The target is a polyketide cyclase from Lentzea: MDVTTLALTVELEVAAPADEVFDAVSDPTRVPAWSPECVHVEWTDGAAAAVPGARFSARNRAGEWEWEVMCEVVEVRKPRTFSWVVLGLHDPSLPSSTWRYELTDRPGGGTLITQTFRHGAGGSHLVTAMRTEPEHADALYEFRRGVLLHNITTTMRATATELGWLRE

The starting design is a 70-residue minibinder: MEFKVTKKELLRFFNELYDEIDTSEIFHLLLSISGNEFTEEEIEKIKEKIRKQSPEILKRFEEFLKRVRR

Backbone model:
């Protein structure tokens, strides 16, 4: 398996206008309130807001395993697009993944949230595991794909639930 | 200490459950275990992660273990 083929798209339609949705999803420091894995996010290097080039760290936990990644905002176009990269393990100049929110207006004042993930050419713990255990590489790829799909879906629904964006 | 279930079998079993339970802890536990052999202690850790979320899936896992241990 080539990790650069690992891509996910998850959509959720919500009953809130795009400006409101954008303000929530473009603030990565709110992610720990909603994510199954992410426990802390903070802006770094003097950054205080989501602008291109701003960096933030994300600390993740799954049971007794904890890890940290550095992220960099690459696009902010309110109320349409918010995108960031995760910097590569061992080579920050080569991103390990690209994450993107796209917001599309829907009839009746709602919004379609589209979140995409794509693994890049940079190193990640998945790449290390696949290289260390090549006989398990395809299974590790697919397992991580499932974990990511669950985490993205859960985070999007938790956000919408907490902020009251879902219809009864 | 010796367990007949392989890492490949475990990865395959849990890969199909991502939409039924949160498999993130199990994924990272499987990454942390070296080699292809699992101790009884390691399997019990996996069972505990499942038990916290679904007794039904724990039962399925226990039946799976019986099949592969033979």
């Amino acid at each position: 398996m080539d990790v650069t083929t690992l891509a996910l798209t998850v959509e959720l339609e919500v009953a809130a206008p795009a400006d409101e949705v954008f303000d929530a999803v473009s603030d990565p420091t709110r992610v720990p309130a909603w994510s199954p894995e992410c426990v802390h996010v903070e802006w770094t290097d003097g950054a205080a807001a989501a602008v291109p080039g701003a960096r933030f760290s994300a600390r993740n936990r799954a049971g007794e395993w904890e890890w940290e990644v550095m992220c960099e905002v690459v696009e902010v176009r309110k109320p349409r697009t918010f995108s960031w990269v995760v910097l590569g393990l061992h080579d920050p100049s080569l991103p390990s993944s690209t994450w993107r929110y796209e917001l599309t207006d829907r009839p009746g004042g709602g919004t379609l949230i589209t979140q995409t993930f794509r693994h890049g050419a940079g190193g990640s713990h998945l790449v290390t595991a696949m290289r260390t255990e090549p006989e398990h590489a395809d299974a590790l790829y697919e397992f991580r794909r499932g974990v990511l799909l669950h985490n993205i879906t859960t985070t999007m629904r938790a956000t919408a639930t907490e902020l009251g964006w879902l219809r009864e | 200490m010796e367990f007949k279930v392989t890492k490949k079998e475990l990865l395959r079993f849990f890969n199909e459950l991502y939409d039924e339970i949160d498999t993130s802890e199990i994924f990272h536990l499987l990454l942390s275990i070296s080699g292809n052999e699992f101790t009884e202690e390691e399997i019990e850790k996996i069972k505990e992660k499942i038990r916290k979320q679904s007794p039904e899936i724990l039962k399925r896992f226990e039946e799976f273990l019986k099949r592969v241990r033979r």

All structures and effects on binding described here are predictions, not measurements, and may be mistaken.

## Candidate 1: L11R/I26F

What happens when the binder takes L11R/I26F, in its first and second helices? Predicted binding is greatly reduced, and the starting design remains the parent, the best design so far.

Binder L11 originally nestles against target H136, A139, L140 and F143, and binder I26 also touches F143. The candidate has no reliable bound structure. A charged arginine probably suits this largely nonpolar patch poorly, though the bulkier phenylalanine may share the blame.

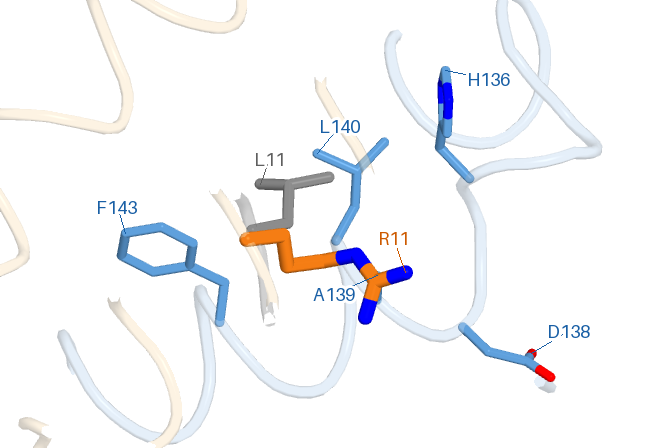
L11R laid onto the parent's pose near target H136, A139, L140 and F143, with the old side chain gray, the new one orange and target residues blue. Dashes in these pictures mark polar contacts in a single prediction; the text counts only contacts that most of the models share.

## Candidate 2: F27H

Can one ring stand in for another, as with F27H in the binder's second helix? The candidate ranks far lower.

Binder F27 lies against target F143, R144 and V147, and with histidine there the binding mode becomes uncertain. The smaller, more polar ring is likely a poor match for the greasy surfaces of these side chains.

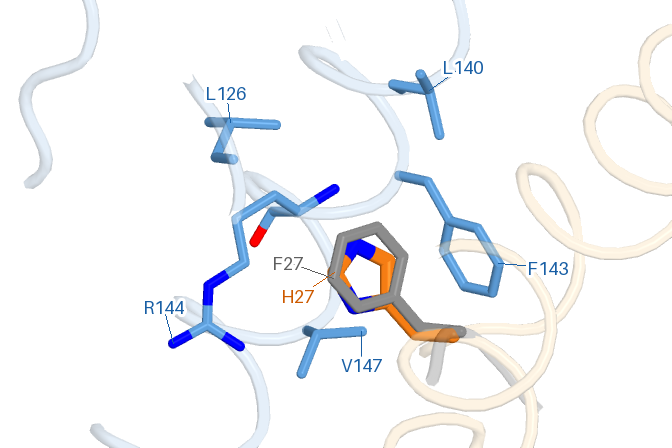
F27H beside target L140, F143, R144 and V147.

## Candidate 3: T23I/S24L

How does T23I/S24L fare, where a binder loop enters the second helix? It is predicted to impair binding severely.

In the parent, T23 touches target F143 and S24 forms a hydrogen bond with target E37. The candidate cannot be placed with confidence. Leucine has no hydroxyl to offer that glutamate, which may matter, but the two replacements are not tested separately.

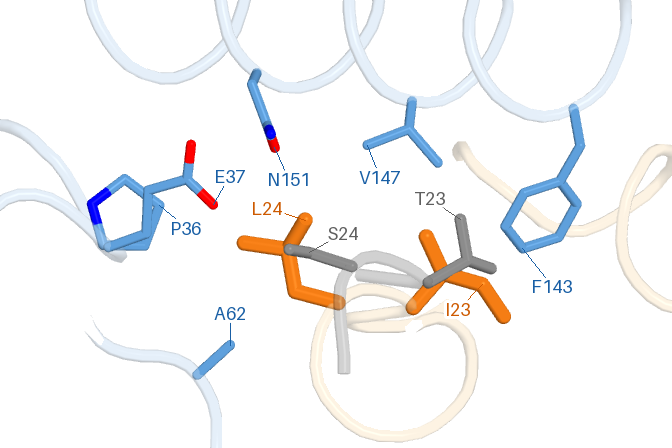
T23I/S24L with target E37, A62, F143 and V147.

## Candidate 4: L11M/H28E

What follows from L11M/H28E, a mild replacement in the binder's first helix and a new charge in its second? Predicted binding falls sharply.

Binder L11 sits in the patch around target L140, while binder H28 rests on target A62, W65 and W67. No dependable complex emerges afterward. Glutamate may be a poor neighbor for the tryptophan rings, and flexible methionine may fit less snugly than leucine.

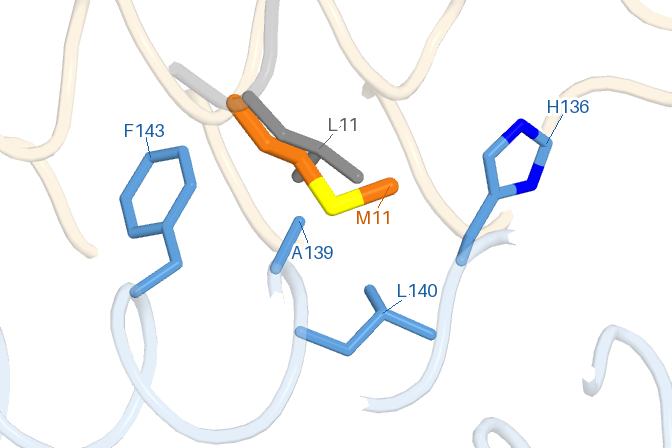
L11M laid onto the parent's pose near target H136, A139, L140 and F143.

## Candidate 5: N15R/S24F

Suppose two small polar binder residues grow, through N15R/S24F. How does that compare? It ranks lower than the parent.

Binder N15, in the first helix, touches target E142 and F143 and hydrogen bonds to the F143 backbone, while binder S24 bonds to target E37. The new contacts are uncertain, but either large side chain could crowd its site.

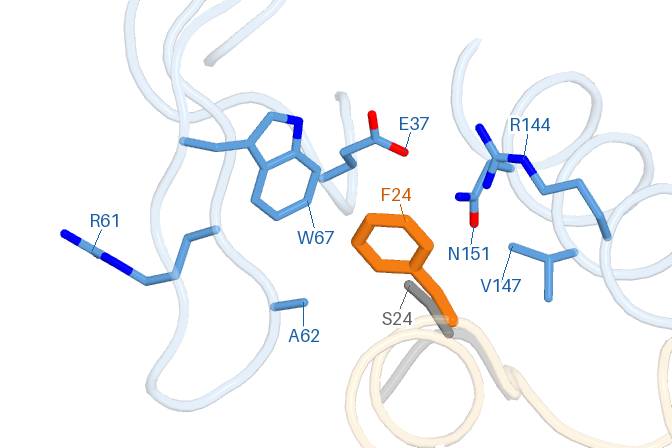
S24F among target E37, A62, W67 and V147.

## Candidate 6: L30V

Does shortening a side chain in the binder's second helix, with L30V, matter? It is predicted to diminish binding.

Binder L30 reaches target F143 in the parent, whereas the valine version has no trustworthy placement. Valine is shorter and less comfortable in a helix, and either property could contribute.

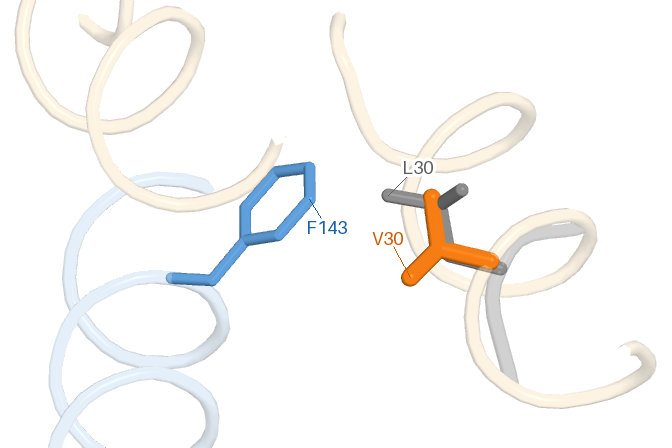
L30V next to target F143.

## Candidate 7: K7Y/S32D

What if K7Y/S32D makes the binder more negative? The pair is predicted to be very harmful.

Binder K7, in the first helix, forms a salt bridge with target E133 and lies along H136. Binder S32, in the second, touches target W65. How the candidate would sit is unclear, but losing the charge pair and putting an acid beside tryptophan are both plausible costs.

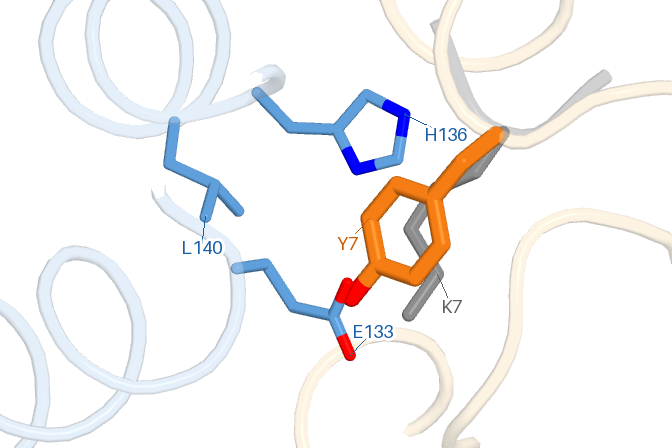
K7Y near target E133, H136 and L140.

## Candidate 8: K8L/D22N

How does the binder respond to K8L/D22N, which removes charges from the first helix and the following loop? Predicted binding is greatly improved, and this candidate becomes the parent.

Binder K8 only grazes target H136, whereas L8 settles against it. Binder N22 touches target H150, as the aspartate does. Elsewhere, binder L31 gains contact with target A129 and L140, while binder K7, F27 and L30 ease away from target E133, V147 and F143, respectively. Better nonpolar contact may explain the gain, though neither replacement can be credited alone.

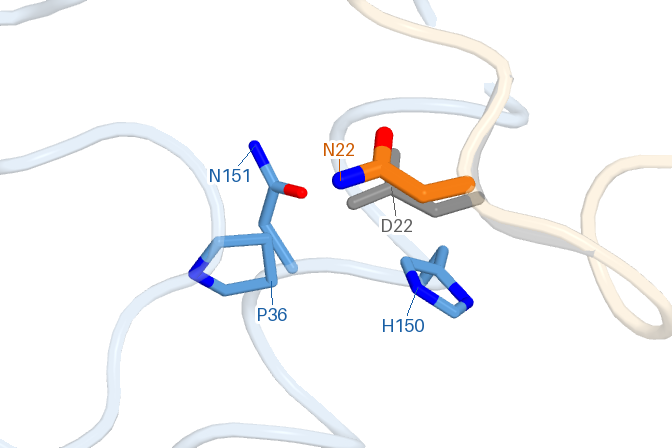
D22N with target P36, H150 and N151.

## Candidate 9: I21Q/N36V

What do the binder loop replacements I21Q/N36V bring? They are predicted to diminish binding strongly.

In the parent, I21 merely brushes target H150, and N36 brushes target E135 and H136. The candidate lacks a convincing bound arrangement, and such faint contacts do not explain why.

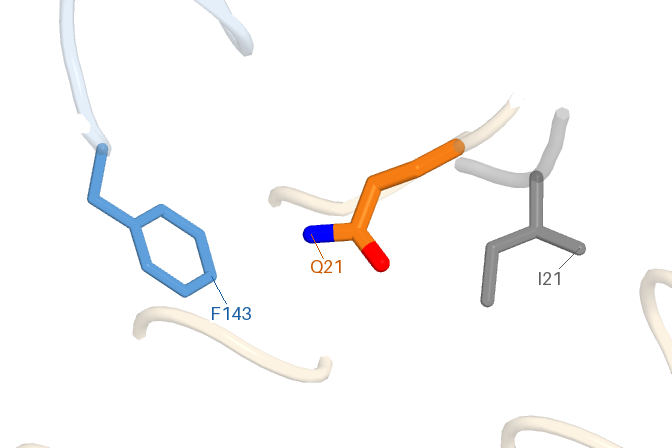
I21Q with target F143.

## Candidate 10: L11V

How does L11V, still nonpolar but smaller, do in the binder's first helix? It ranks far below the parent.

Valine keeps contact with target A139 and F143 but no longer reaches H136 or L140. Binder L31 also loses target A129 and L140, and new contacts from binder L8, I26 and F27 do not compensate. This patch appears to need leucine's length and shape as well as its greasiness.

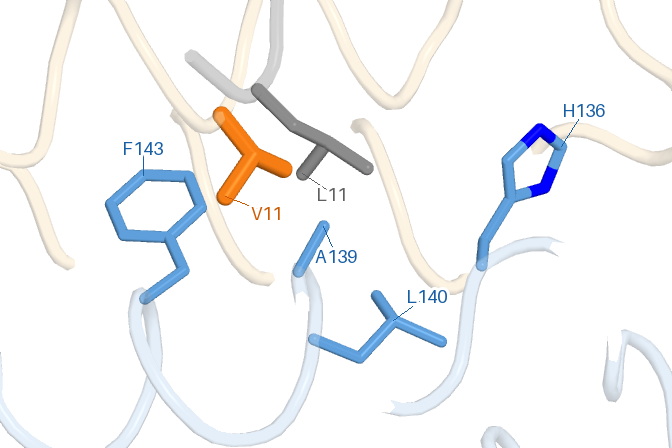
L11V against target H136, A139, L140 and F143.

## Candidate 11: L11R/L30V

What does L11R/L30V do on the current parent? Predicted binding is sharply reduced.

Binder L30 now hardly meets target F143, while binder L11 still fills the patch between target H136 and F143. With no reliable complex to inspect, the charge at position 11 is a natural suspect, although L30V alone also ranks lower on the earlier parent.

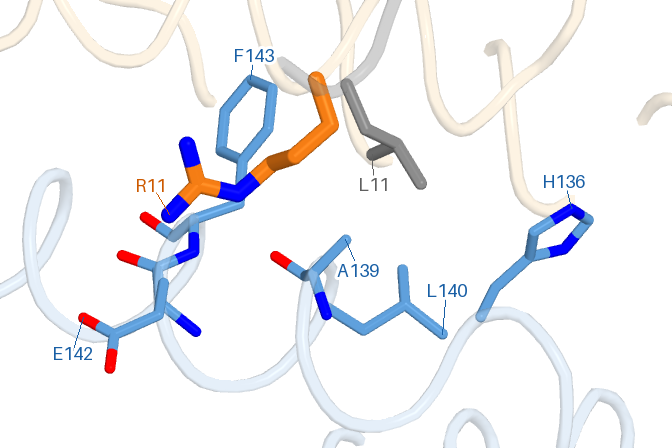
L11R laid onto the parent's pose beside target H136, A139, L140 and F143.

## Candidate 12: S24G/F27W

What if one residue in the binder's second helix shrinks and another grows, as in S24G/F27W? Predicted binding is essentially unchanged, and the parent is kept.

Glycine gives up the hydrogen bond to target E37. Tryptophan retains phenylalanine's contacts with target L140, F143 and R144 and adds L126. Binder I26 gains target F143, while binder H28 and L31 lose target A62 and L140, respectively. The gains and losses may cancel.

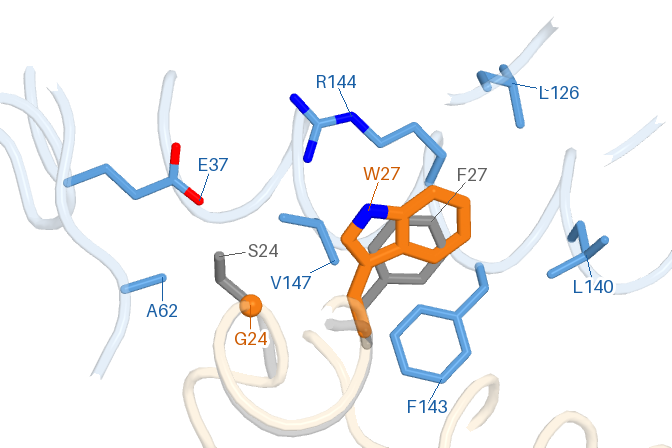
S24G/F27W with target E37, L126, L140, F143 and R144.

## Candidate 13: L29E/L30Y

Can neighboring leucines in the binder's second helix give way to L29E/L30Y? The change is predicted to impair binding heavily.

Binder L29 leans on target W65, and binder L30 skims target F143. The candidate's position on the target is unresolved. Glutamate probably covers tryptophan less well than leucine does, and tyrosine might disturb the binder's own packing.

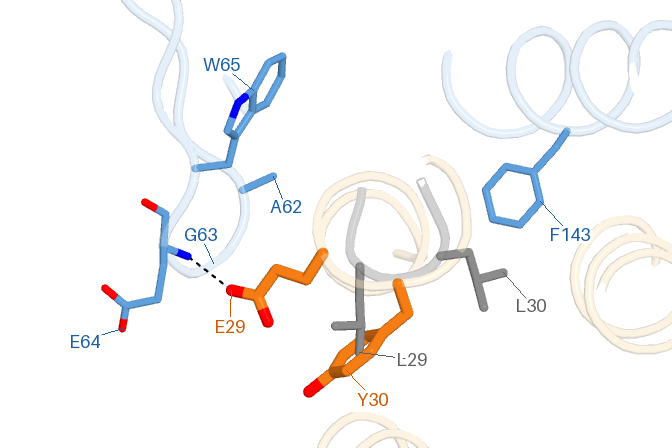
L29E/L30Y near target E64, W65 and F143.

## Candidate 14: E25Y

What comes of E25Y, an aromatic replacement early in the binder's second helix? The candidate ranks lower.

Binder E25 lies against the target loop at A62 and G63. Tyrosine keeps G63 and trades A62 for W65, while binder K7 and I26 gain contact with target E133 and F143, respectively. These contacts do not account for the drop, a reminder that touching more of the target need not help.

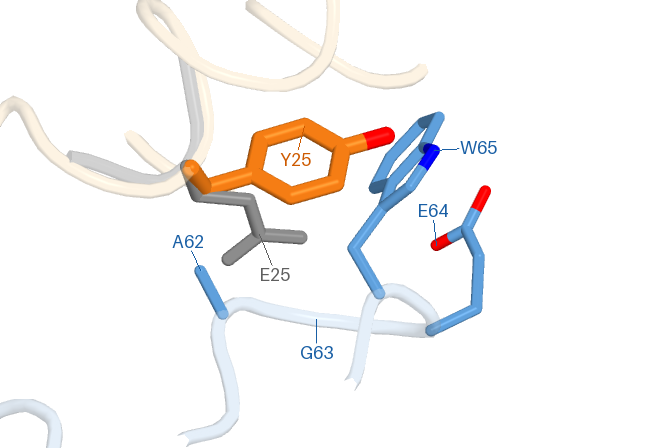
E25Y beside target A62, G63, E64 and W65.

## Candidate 15: Y18A/D19P

How does the end of the binder's first helix take Y18A/D19P? The pair is predicted to boost binding, and it is carried forward in a new parent.

Binder Y18 touches target G146 and L149 and has a backbone hydrogen bond with H150, while binder D19 makes no lasting contact. Afterward, A18 sits against target F143 and G146, and P19 covers target G146 and L149. Binder N15 gains contact with target F143, though binder N22 loses target H150. Since G146 has no side chain, compact partners may let the helices approach more closely.

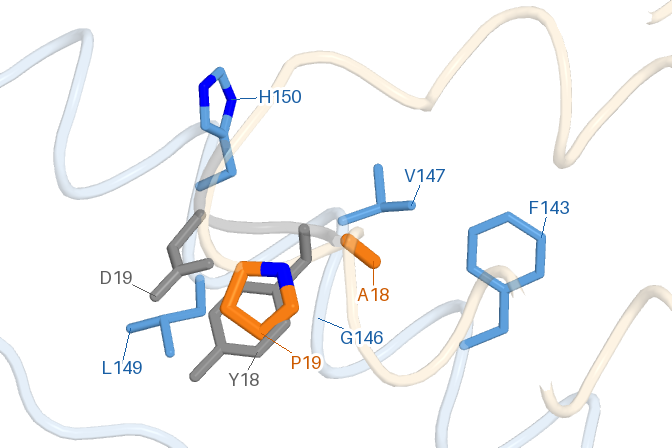
Y18A/D19P facing target F143, G146, L149 and H150.

## Candidate 16: N15A

What does N15A do, one turn earlier in the same binder helix? It is predicted to improve binding, so this candidate becomes the parent.

Alanine keeps the contacts with target E142 and F143 but gives up asparagine's hydrogen bond to the F143 backbone. Binder N22 gains a backbone hydrogen bond with target H150. Alanine's small size and preference for helices may outweigh the lost bond, a reading consistent with the lower rank of N15R/S24F.

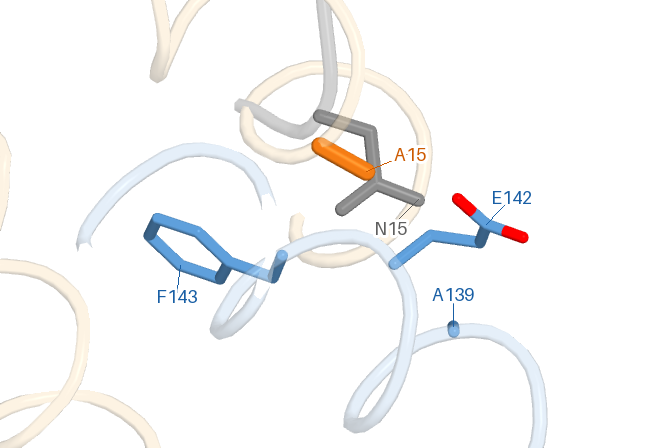
N15A against target A139, E142 and F143.

## Candidate 17: F27Y/H28V

Where does F27Y/H28V, in the binder's second helix, leave the design? It is predicted to be harmless but no help, and the parent stays.

Tyrosine holds on to target F143 and R144 but loses L140. Valine keeps target W65 and exchanges W67 for A62, while binder L29 slips off W65. A large aromatic ring at 27 and an uncharged residue at 28 seem sufficient in this pairing.

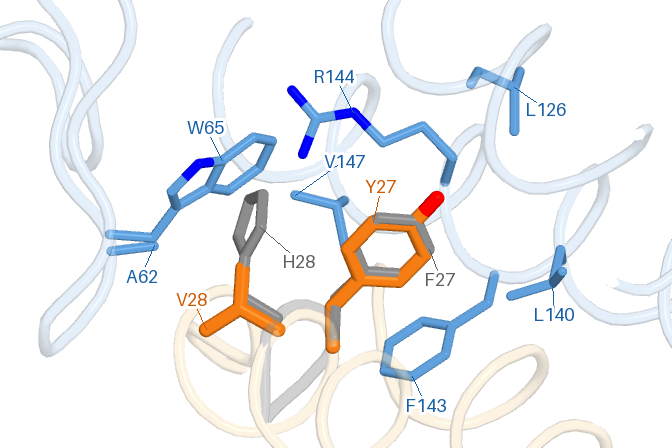
F27Y/H28V with target A62, W65, L140, F143 and R144.

## Candidate 18: L65V

Does L65V, in the binder's fourth helix, make a difference? Predicted binding stays about the same, and the replacement is not kept.

Neither leucine nor valine makes a persistent contact with the target here, which probably explains the indifference.

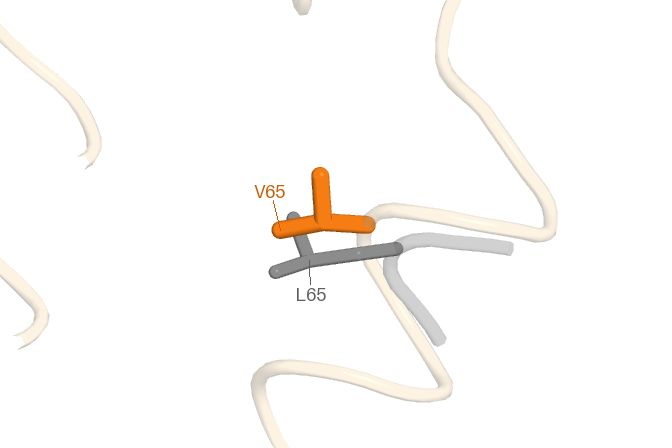
L65V, with no target residue close enough to be drawn.

## What the predictions favor

The best design is candidate 16, which carries K8L/N15A/Y18A/D19P/D22N and ranks far higher than the start, with a confidently predicted interface: MEFKVTKLELLRFFAELAPEINTSEIFHLLLSISGNEFTEEEIEKIKEKIRKQSPEILKRFEEFLKRVRR

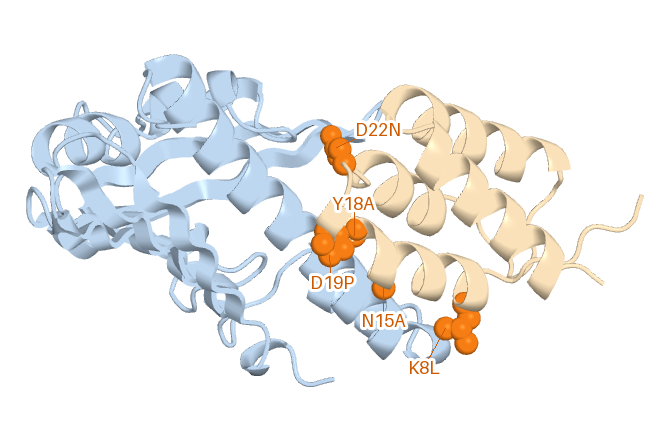
The final complex, with the target pale blue, the binder pale orange and the K8L/N15A/Y18A/D19P/D22N side chains as orange spheres.

The predictions favor a binder that surrounds target F143 and L140 with nonpolar side chains. Binder L11 and F27 are central, supported by F14, I26 and L31. Position 11 does best as leucine. Position 27 favors a large aromatic ring, with tryptophan and tyrosine each tolerated alongside another replacement.

Along the target helix from E142 to L149, compact binder residues are preferred: alanine at 15, and alanine with proline at 18 and 19. Binder L8 and N22, facing target H136 and H150, are favored as a pair. At the edges, the best design keeps the salt bridge from binder K7 to target E133 and covers target W65 with binder H28, L29 and S32. Binder position 24, near target E37, seems to suit a small residue.

The predictions argue against valine at binder positions 11 or 30, histidine at 27 and tyrosine at 25. Less certainly, because the evidence comes from paired replacements, they also disfavor arginine at 11 or 15, bulk at 24, and acidic residues at 28, 29 or 32, facing target W65.